Designing a minibinder for a FabA-like domain protein

The target is a FabA-like domain protein from Bdellovibrionota.

Target sequence: MSMDIIYSRIPQRPPFLFVDKIIEQEGNKIITGLTLTGDEDFFKGHFPGNPVMPGVLIQEALFQSGALLMGSEAGGGLGVVTKVSSARFKSMIRPKDEMVMEVELIEKLANAYMFLGKTKVLGKTVAQVEFTCAKIEG

Starting minibinder: MTAEEIIEKLQERVEELGEYVEETGSEAAEAVYNAIDNFVQAILEDPEDPTSYEDIKFVYDEGEKAFAKVMNGGEADEQFVGLFS

Co-folded model of the target and the binder:
Amino acid sequence: MSMDIIYSRIPQRPPFLFVDKIIEQEGNKIITGLTLTGDEDFFKGHFPGNPVMPGVLIQEALFQSGALLMGSEAGGGLGVVTKVSSARFKSMIRPKDEMVMEVELIEKLANAYMFLGKTKVLGKTVAQVEFTCAKIEG
Amino acid sequence: MTAEEIIEKLQERVEELGEYVEETGSEAAEAVYNAIDNFVQAILEDPEDPTSYEDIKFVYDEGEKAFAKVMNGGEADEQFVGLFS
């Protein structure tokens, strides 16, 4: 999958871009990916000698995946995360892991989009996040 | 220790931390409480997608160190707390 599609749908760019592929999109669900090389700057500081991906960046990858789903709608628009109602972490993500983000639009009320996101590594759930985005005029 | 025994022990630590926070107001103990409880609840909420023993054991070993520190009035271990927030 070309990065051109990702760039056309969301405004984030390296180094604050945490999706590198769209694996599948059907209906109200998107599956995206990110392959971690281990050279990412956040591993250097979090933590020296014990690199693990920060939970806030695990969440950001899910937010960007939800934004990719929103960005495929006719009319486009920008999304802003307005609420995280639940974030659960049951494992760590480390250098060279391949992340798979599964994000589903659960409900849309006016300009508010409510998502359930799961991050998986090797088919096992690492994190689950419930979050809401508001669609705003560009 | 088995994964089940570890989770049971971590639940005991959550209870002990919760009582300590209520009695002392310790912010350090509260941070460790939140980290352990988040992990335990994530495991219990999704039993059909089990976390590896290796990860459970890692959290247990680091969690026990963080617990001991804050129960003696020390600071929260930032690396441990940062695993889950």

Every structure and every effect on binding described here is predicted by computation, not measured.

Round 1 combines the binder mutations Gln41→Ile, Asp49→Leu and Glu78→Tyr, and predicted affinity is much lower than for the starting design, our initial reference. The variant has no reliable docked structure. In the reference, Gln41 and Glu78 only graze the target, while the loop residue Asp49 hydrogen-bonds to target Lys90 and Thr125. Leucine has no side-chain oxygen for such bonds, which makes it a suspect, although the mutations are not separated.

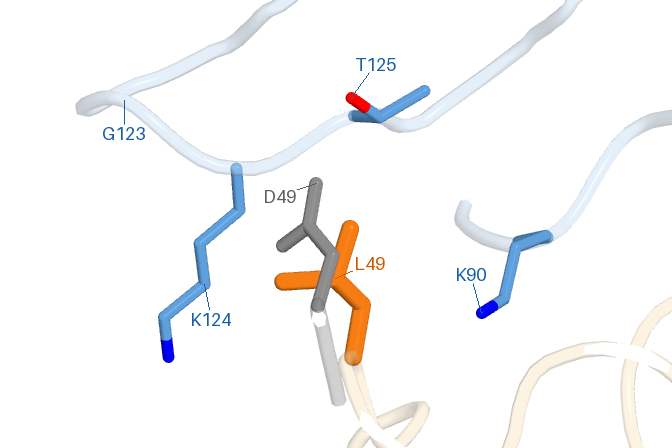
Asp49→Leu near target Lys90, Lys124 and Thr125, with the old side chain gray, the new one orange and target residues blue. Each close-up shows one of several predicted models, with close polar atoms joined by dashes; the description keeps to bonds found in a majority of the models.

In round 2, Phe39→Tyr is predicted to diminish binding. Phe39, on the binder's second helix, rests against target Lys90. Tyrosine adds only a hydroxyl, yet the complex becomes uncertain, so this site may have little tolerance for a change in shape or polarity.

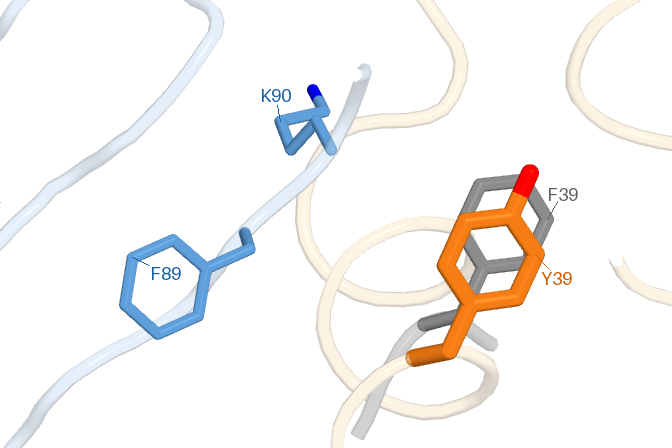
Phe39→Tyr beside target Phe89 and Lys90.

Round 3 tries Phe39→Asp, and predicted affinity is far lower. An acid might seem a natural partner for target Lys90, but no dependable binding mode emerges. The ring probably matters as a nonpolar surface for the lysine's hydrocarbon stem, which aspartate cannot supply.

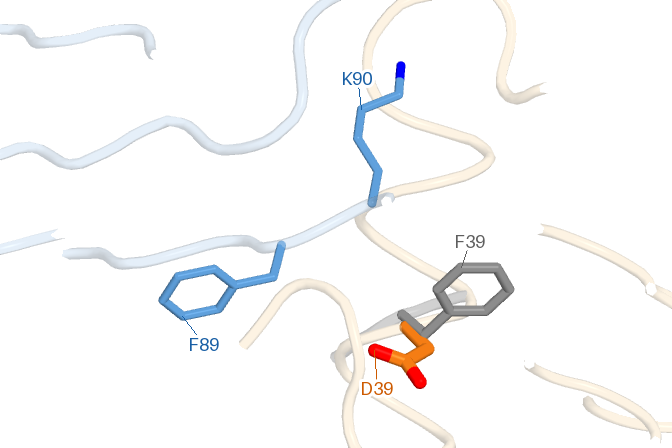
Phe39→Asp, overlaid on the earlier design's pose, with target Phe89 and Lys90.

Ser85→Ile, in round 4, leaves predicted affinity about the same. The binder's terminal serine only brushes target Gly55 and Val56. Isoleucine forms a main-chain hydrogen bond with Gly55, while binder Phe84 loses contact with target Met92. These changes may cancel, and the reference stays as it is.

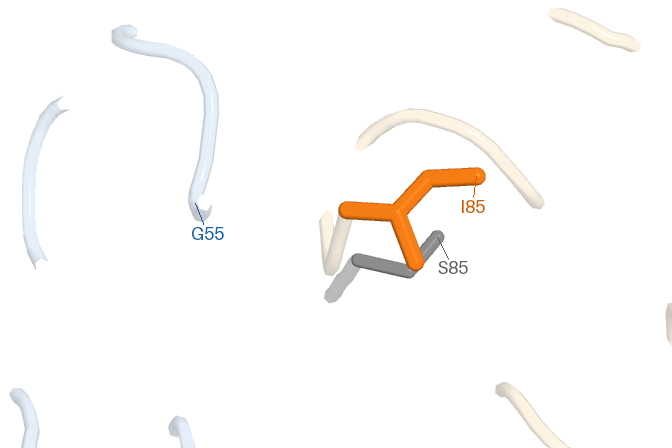
Ser85→Ile next to target Gly55.

With Phe39→Leu in round 5, predicted affinity drops sharply. The contact with target Lys90 gives way to a complex that cannot be modelled with confidence. Leucine is nonpolar too, so the flat shape of phenylalanine appears to matter as well as its hydrophobicity.

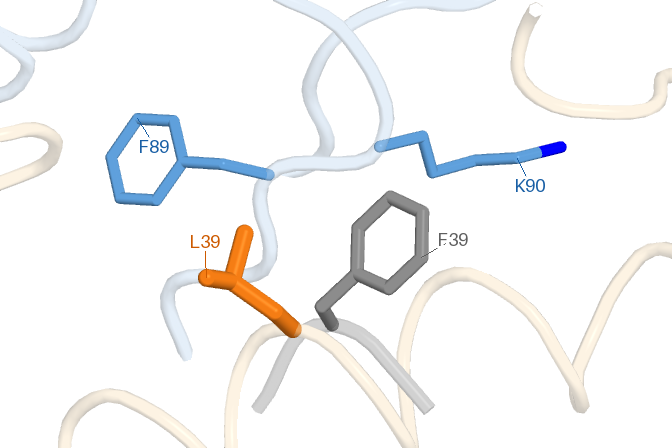
Phe39→Leu beside target Phe89 and Lys90.

Round 6 makes Ala42→Tyr, Asp55→Glu and Val59→Ile together, and the set is predicted to diminish binding greatly. In the reference, Ala42 touches target Lys90. On the binder's third helix, Val59 contacts target Met92, and Asp55 hydrogen-bonds to target Ser91 and forms a salt bridge with target Arg94. All the replacements are larger, but without a trustworthy structure the loss cannot be assigned to any of them.

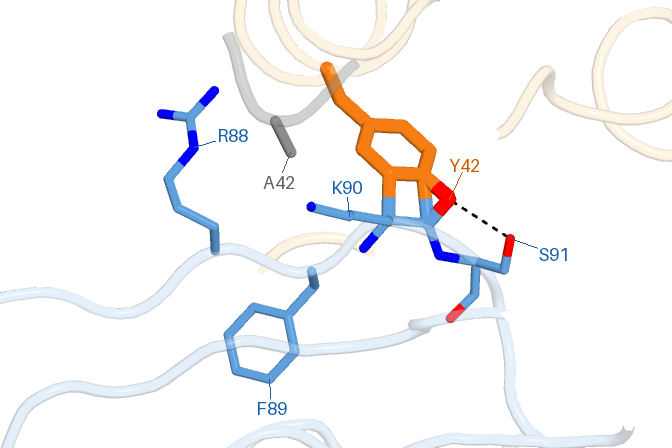
Ala42→Tyr near target Arg88, Phe89, Lys90 and Ser91.

For Ile43→Val, Gln79→Glu and Ser85→Asn in round 7, predicted affinity is lower. Originally Ile43 lies against target Lys90, Gln79 lies against target Phe47, and Ser85 makes only a glancing contact. The variant's placement is uncertain, leaving the cause unresolved.

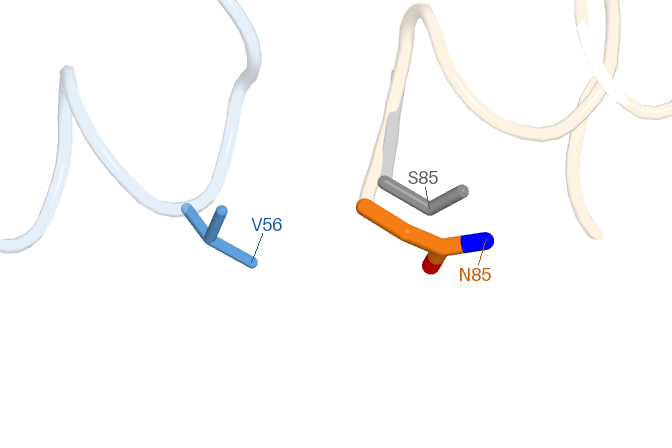
Ser85→Asn near target Val56.

Round 8 introduces Ala42→Val, Asp49→Glu and Leu83→Asn, which are predicted to diminish binding severely. No credible complex results. Glutamate keeps the charge of Asp49 but may overreach target Thr125, and asparagine puts a polar group where Leu83 meets the nonpolar target Val52. Either could contribute, as could the valine at binder position 42.

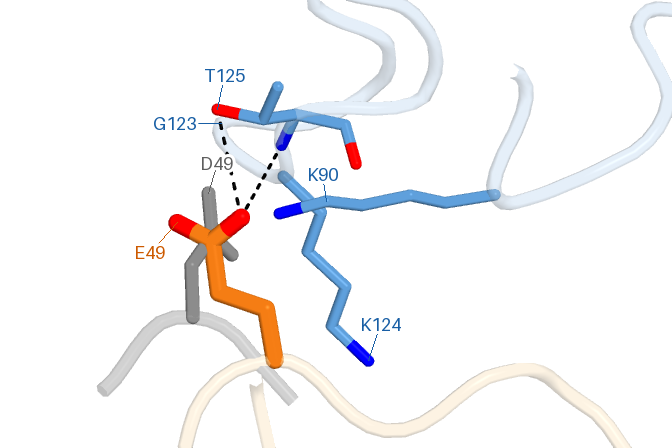
Asp49→Glu near target Lys90, Lys124 and Thr125.

Round 9 tests Ala42→Tyr alone, and predicted affinity is much higher. Where alanine reaches only target Lys90, the tyrosine spreads across target Arg88, Phe89, Lys90, Thr125, Ala127 and Gln128. Its broad ring seems to cover a strand surface that a methyl group leaves bare. Binder Ile43 loses its contact with Lys90, but the backbone of binder Pro50 gains a hydrogen bond to target Lys124, and binder Phe58 now meets target Phe47 and Val52.

This design becomes the reference. The same tyrosine is present in round 6, so the loss there probably comes from its companions or from the combination. A favorable mutation can be hidden in an unfavorable set.

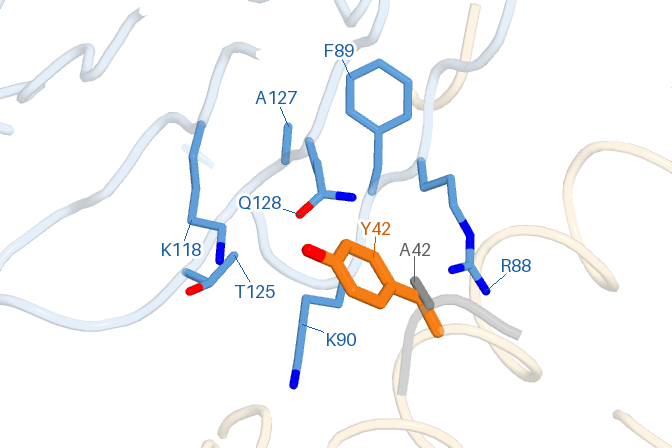
Ala42→Tyr with target Arg88, Phe89, Lys90, Thr125, Ala127 and Gln128.

In round 10, Phe39→Trp is predicted to diminish binding markedly. The larger ring leaves no well-defined complex in which to check the contact with target Lys90. Since tyrosine, aspartate and leucine also fare worse, the site seems to call for the particular size and nonpolar face of phenylalanine.

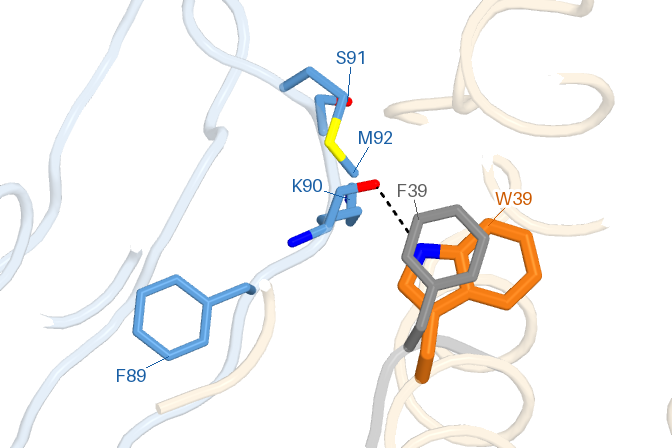
Phe39→Trp near target Phe89, Lys90, Ser91 and Met92.

Round 11 makes Gly82→Ser, and predicted affinity is higher. In the reference, this glycine on the binder's fourth helix forms a main-chain hydrogen bond with target Gly55. Serine keeps it and adds a hydrogen bond to target His46. That small polar addition appears to outweigh the loss of a bond between binder Gln79 and the backbone of target Gly45. Ser82 joins Tyr42 in the reference.

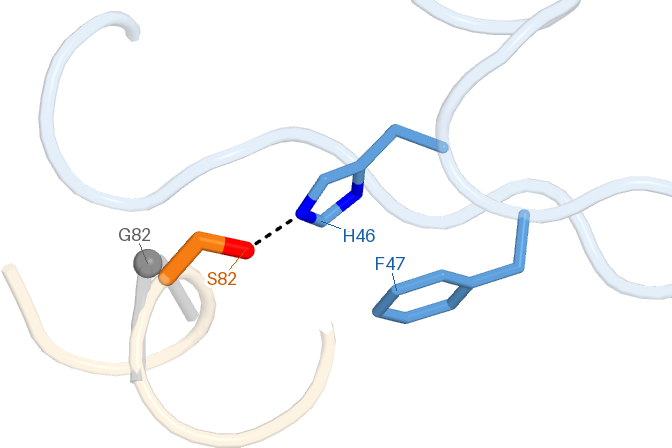
Gly82→Ser beside target His46 and Phe47.

Pro50→His, in round 12, makes predicted affinity much lower. The proline's backbone hydrogen-bonds to target Lys124, whereas histidine hardly reaches that residue. Binder Asp55 also loses its bond to target Ser91. Proline restricts backbone motion, so it may hold this loop in a shape that supports both interactions.

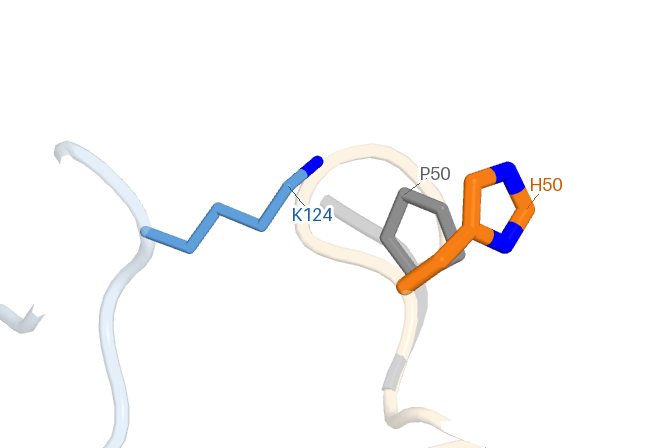
Pro50→His next to target Lys124.

Round 13 combines Ile6→Met, Gln41→Glu and Tyr42→Ala, and is predicted to diminish binding. Binder position 6 has no stable target contact with either residue, and position 41 only skims target Arg88 before and after. Alanine at 42 retains target Arg88 and Lys90 but gives up the rest of the tyrosine's footprint. That is the likeliest cause, despite new contacts from binder Asn38 to target Arg88 and binder Thr51 to target Ser91.

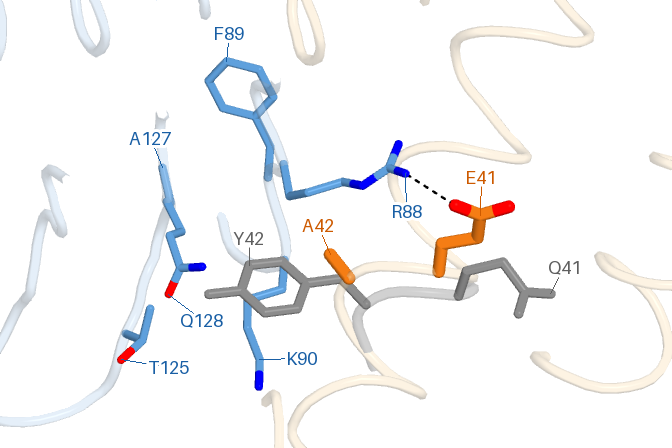
Tyr42→Ala and Gln41→Glu, with target Arg88, Phe89, Lys90, Thr125, Ala127 and Gln128.

Round 14 isolates Ile6→Met, and predicted affinity is essentially unchanged. Neither side chain, on the binder's first helix, engages the target consistently. The mutation is not kept, and it is unlikely to explain the previous round's loss.

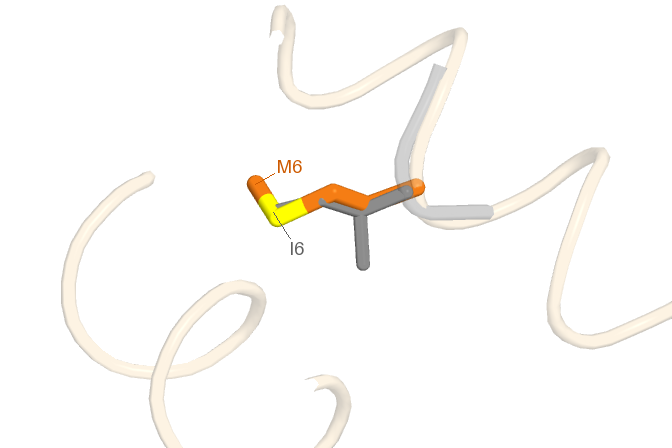
Ile6→Met, with no target residue close enough to be drawn.

In round 15, Glu45→Asp, Gln79→Arg and Val81→Ile together are predicted to boost binding. The shorter acid at binder position 45 keeps the salt bridge to target Arg88. Arginine, like glutamine, lies against target Phe47, and position 81 still makes no lasting target contact. Arginine can interact favorably with an aromatic ring, but the unchanged contacts do not explain the gain or single out a mutation. All three enter the reference.

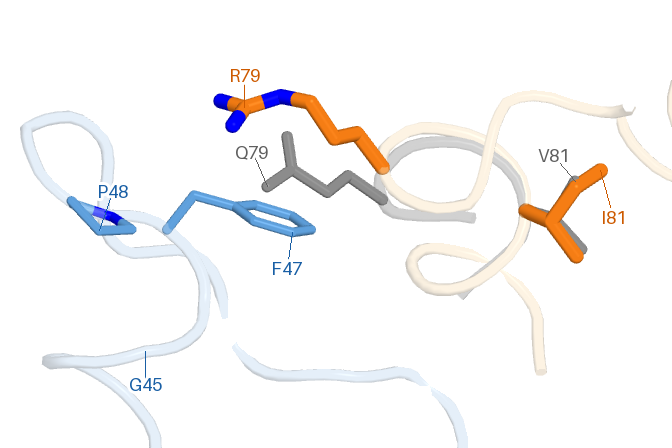
Gln79→Arg and Val81→Ile, with target Gly45, Phe47 and Pro48.

Round 16 tries Leu83→His, and predicted affinity falls steeply. In the reference, the leucine nestles against target Val52 and Met92, while the histidine variant cannot be placed reliably. This hydrophobic patch probably disfavors polar side chains, which would also fit the loss with the asparagine-containing set in round 8.

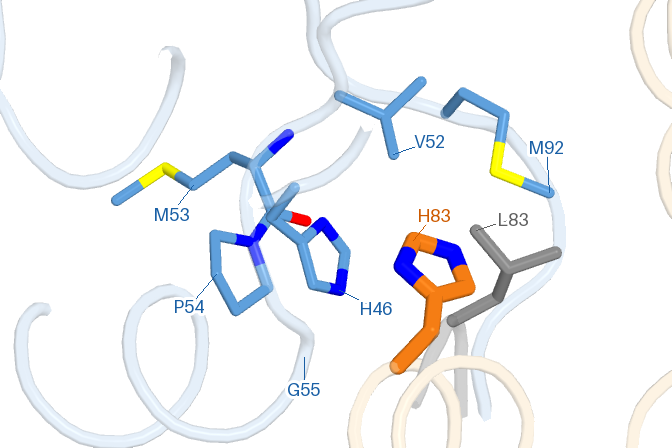
Leu83→His near target His46, Val52, Pro54, Gly55 and Met92.

Tyr42→Trp, in round 17, is predicted to diminish binding strongly. Tryptophan touches everything the tyrosine does and also reaches target Val126. However, binder Asn38 loses its hydrogen bonds to the backbone of target Ala87 and Phe89, and the backbone of binder Asp46 loses its bond to target Lys90. The bulkier ring may push the helix off the strand, so that wider contact comes at the expense of well-aligned hydrogen bonds.

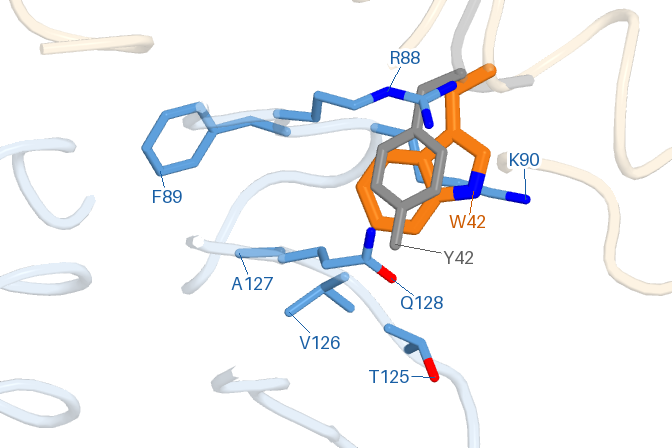
Tyr42→Trp with target Arg88, Phe89, Lys90 and Thr125 through Gln128.

Round 18 makes Tyr42→Ala alone, and predicted affinity is lower. Alanine touches target Arg88 and Lys90 but no longer Phe89, Thr125, Ala127 or Gln128. This mutation by itself could therefore account for round 13. Tyrosine seems large enough to cover the site without displacing its neighbors, and it stays.

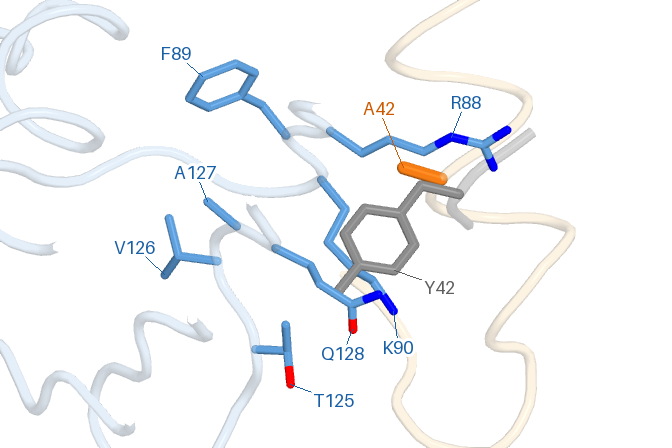
Tyr42→Ala with target Arg88, Phe89, Lys90 and Thr125 through Gln128.

The best design overall is the reference from round 15, carrying Ala42→Tyr, Glu45→Asp, Gln79→Arg, Val81→Ile and Gly82→Ser. Its interface is modelled with confidence, and its predicted affinity is much higher than that of the starting design.

Final minibinder: MTAEEIIEKLQERVEELGEYVEETGSEAAEAVYNAIDNFVQYILDDPEDPTSYEDIKFVYDEGEKAFAKVMNGGEADERFISLFS

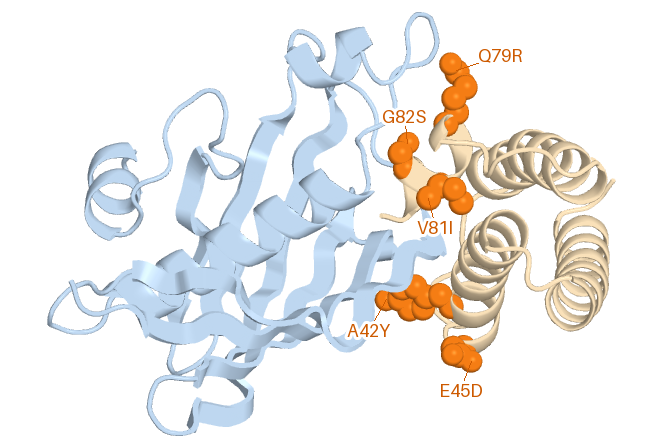
The final complex, with the target pale blue, the binder pale orange and the side chains that differ from the start as orange spheres.

Against the target strands around Lys90, the predictions favor phenylalanine at binder position 39 and tyrosine at 42. Polar binder residues surround these rings: Asn38 bonds to the target backbone, Asp45 and Asp46 pair with target Arg88 and Lys90, and Asp49, Pro50 and Thr51 hold the loop against target Lys90, Lys124 and Thr125. Binder Asp55 links to target Ser91 and Arg94. Of these polar contacts, only that of Pro50 is probed by a single mutation, so the others rest mainly on the modelled structure.

On the target's nonpolar patch of Val52, Phe89 and Met92, the favored design places hydrophobic Phe58, Leu83 and Phe84, with a small polar serine at binder position 82 to reach target His46. The predictions argue against replacing Phe39 or Pro50, shrinking Tyr42 to alanine or enlarging it to tryptophan, and putting a polar side chain at 83. They favor filling open surface only as far as the neighboring hydrogen bonds stay intact.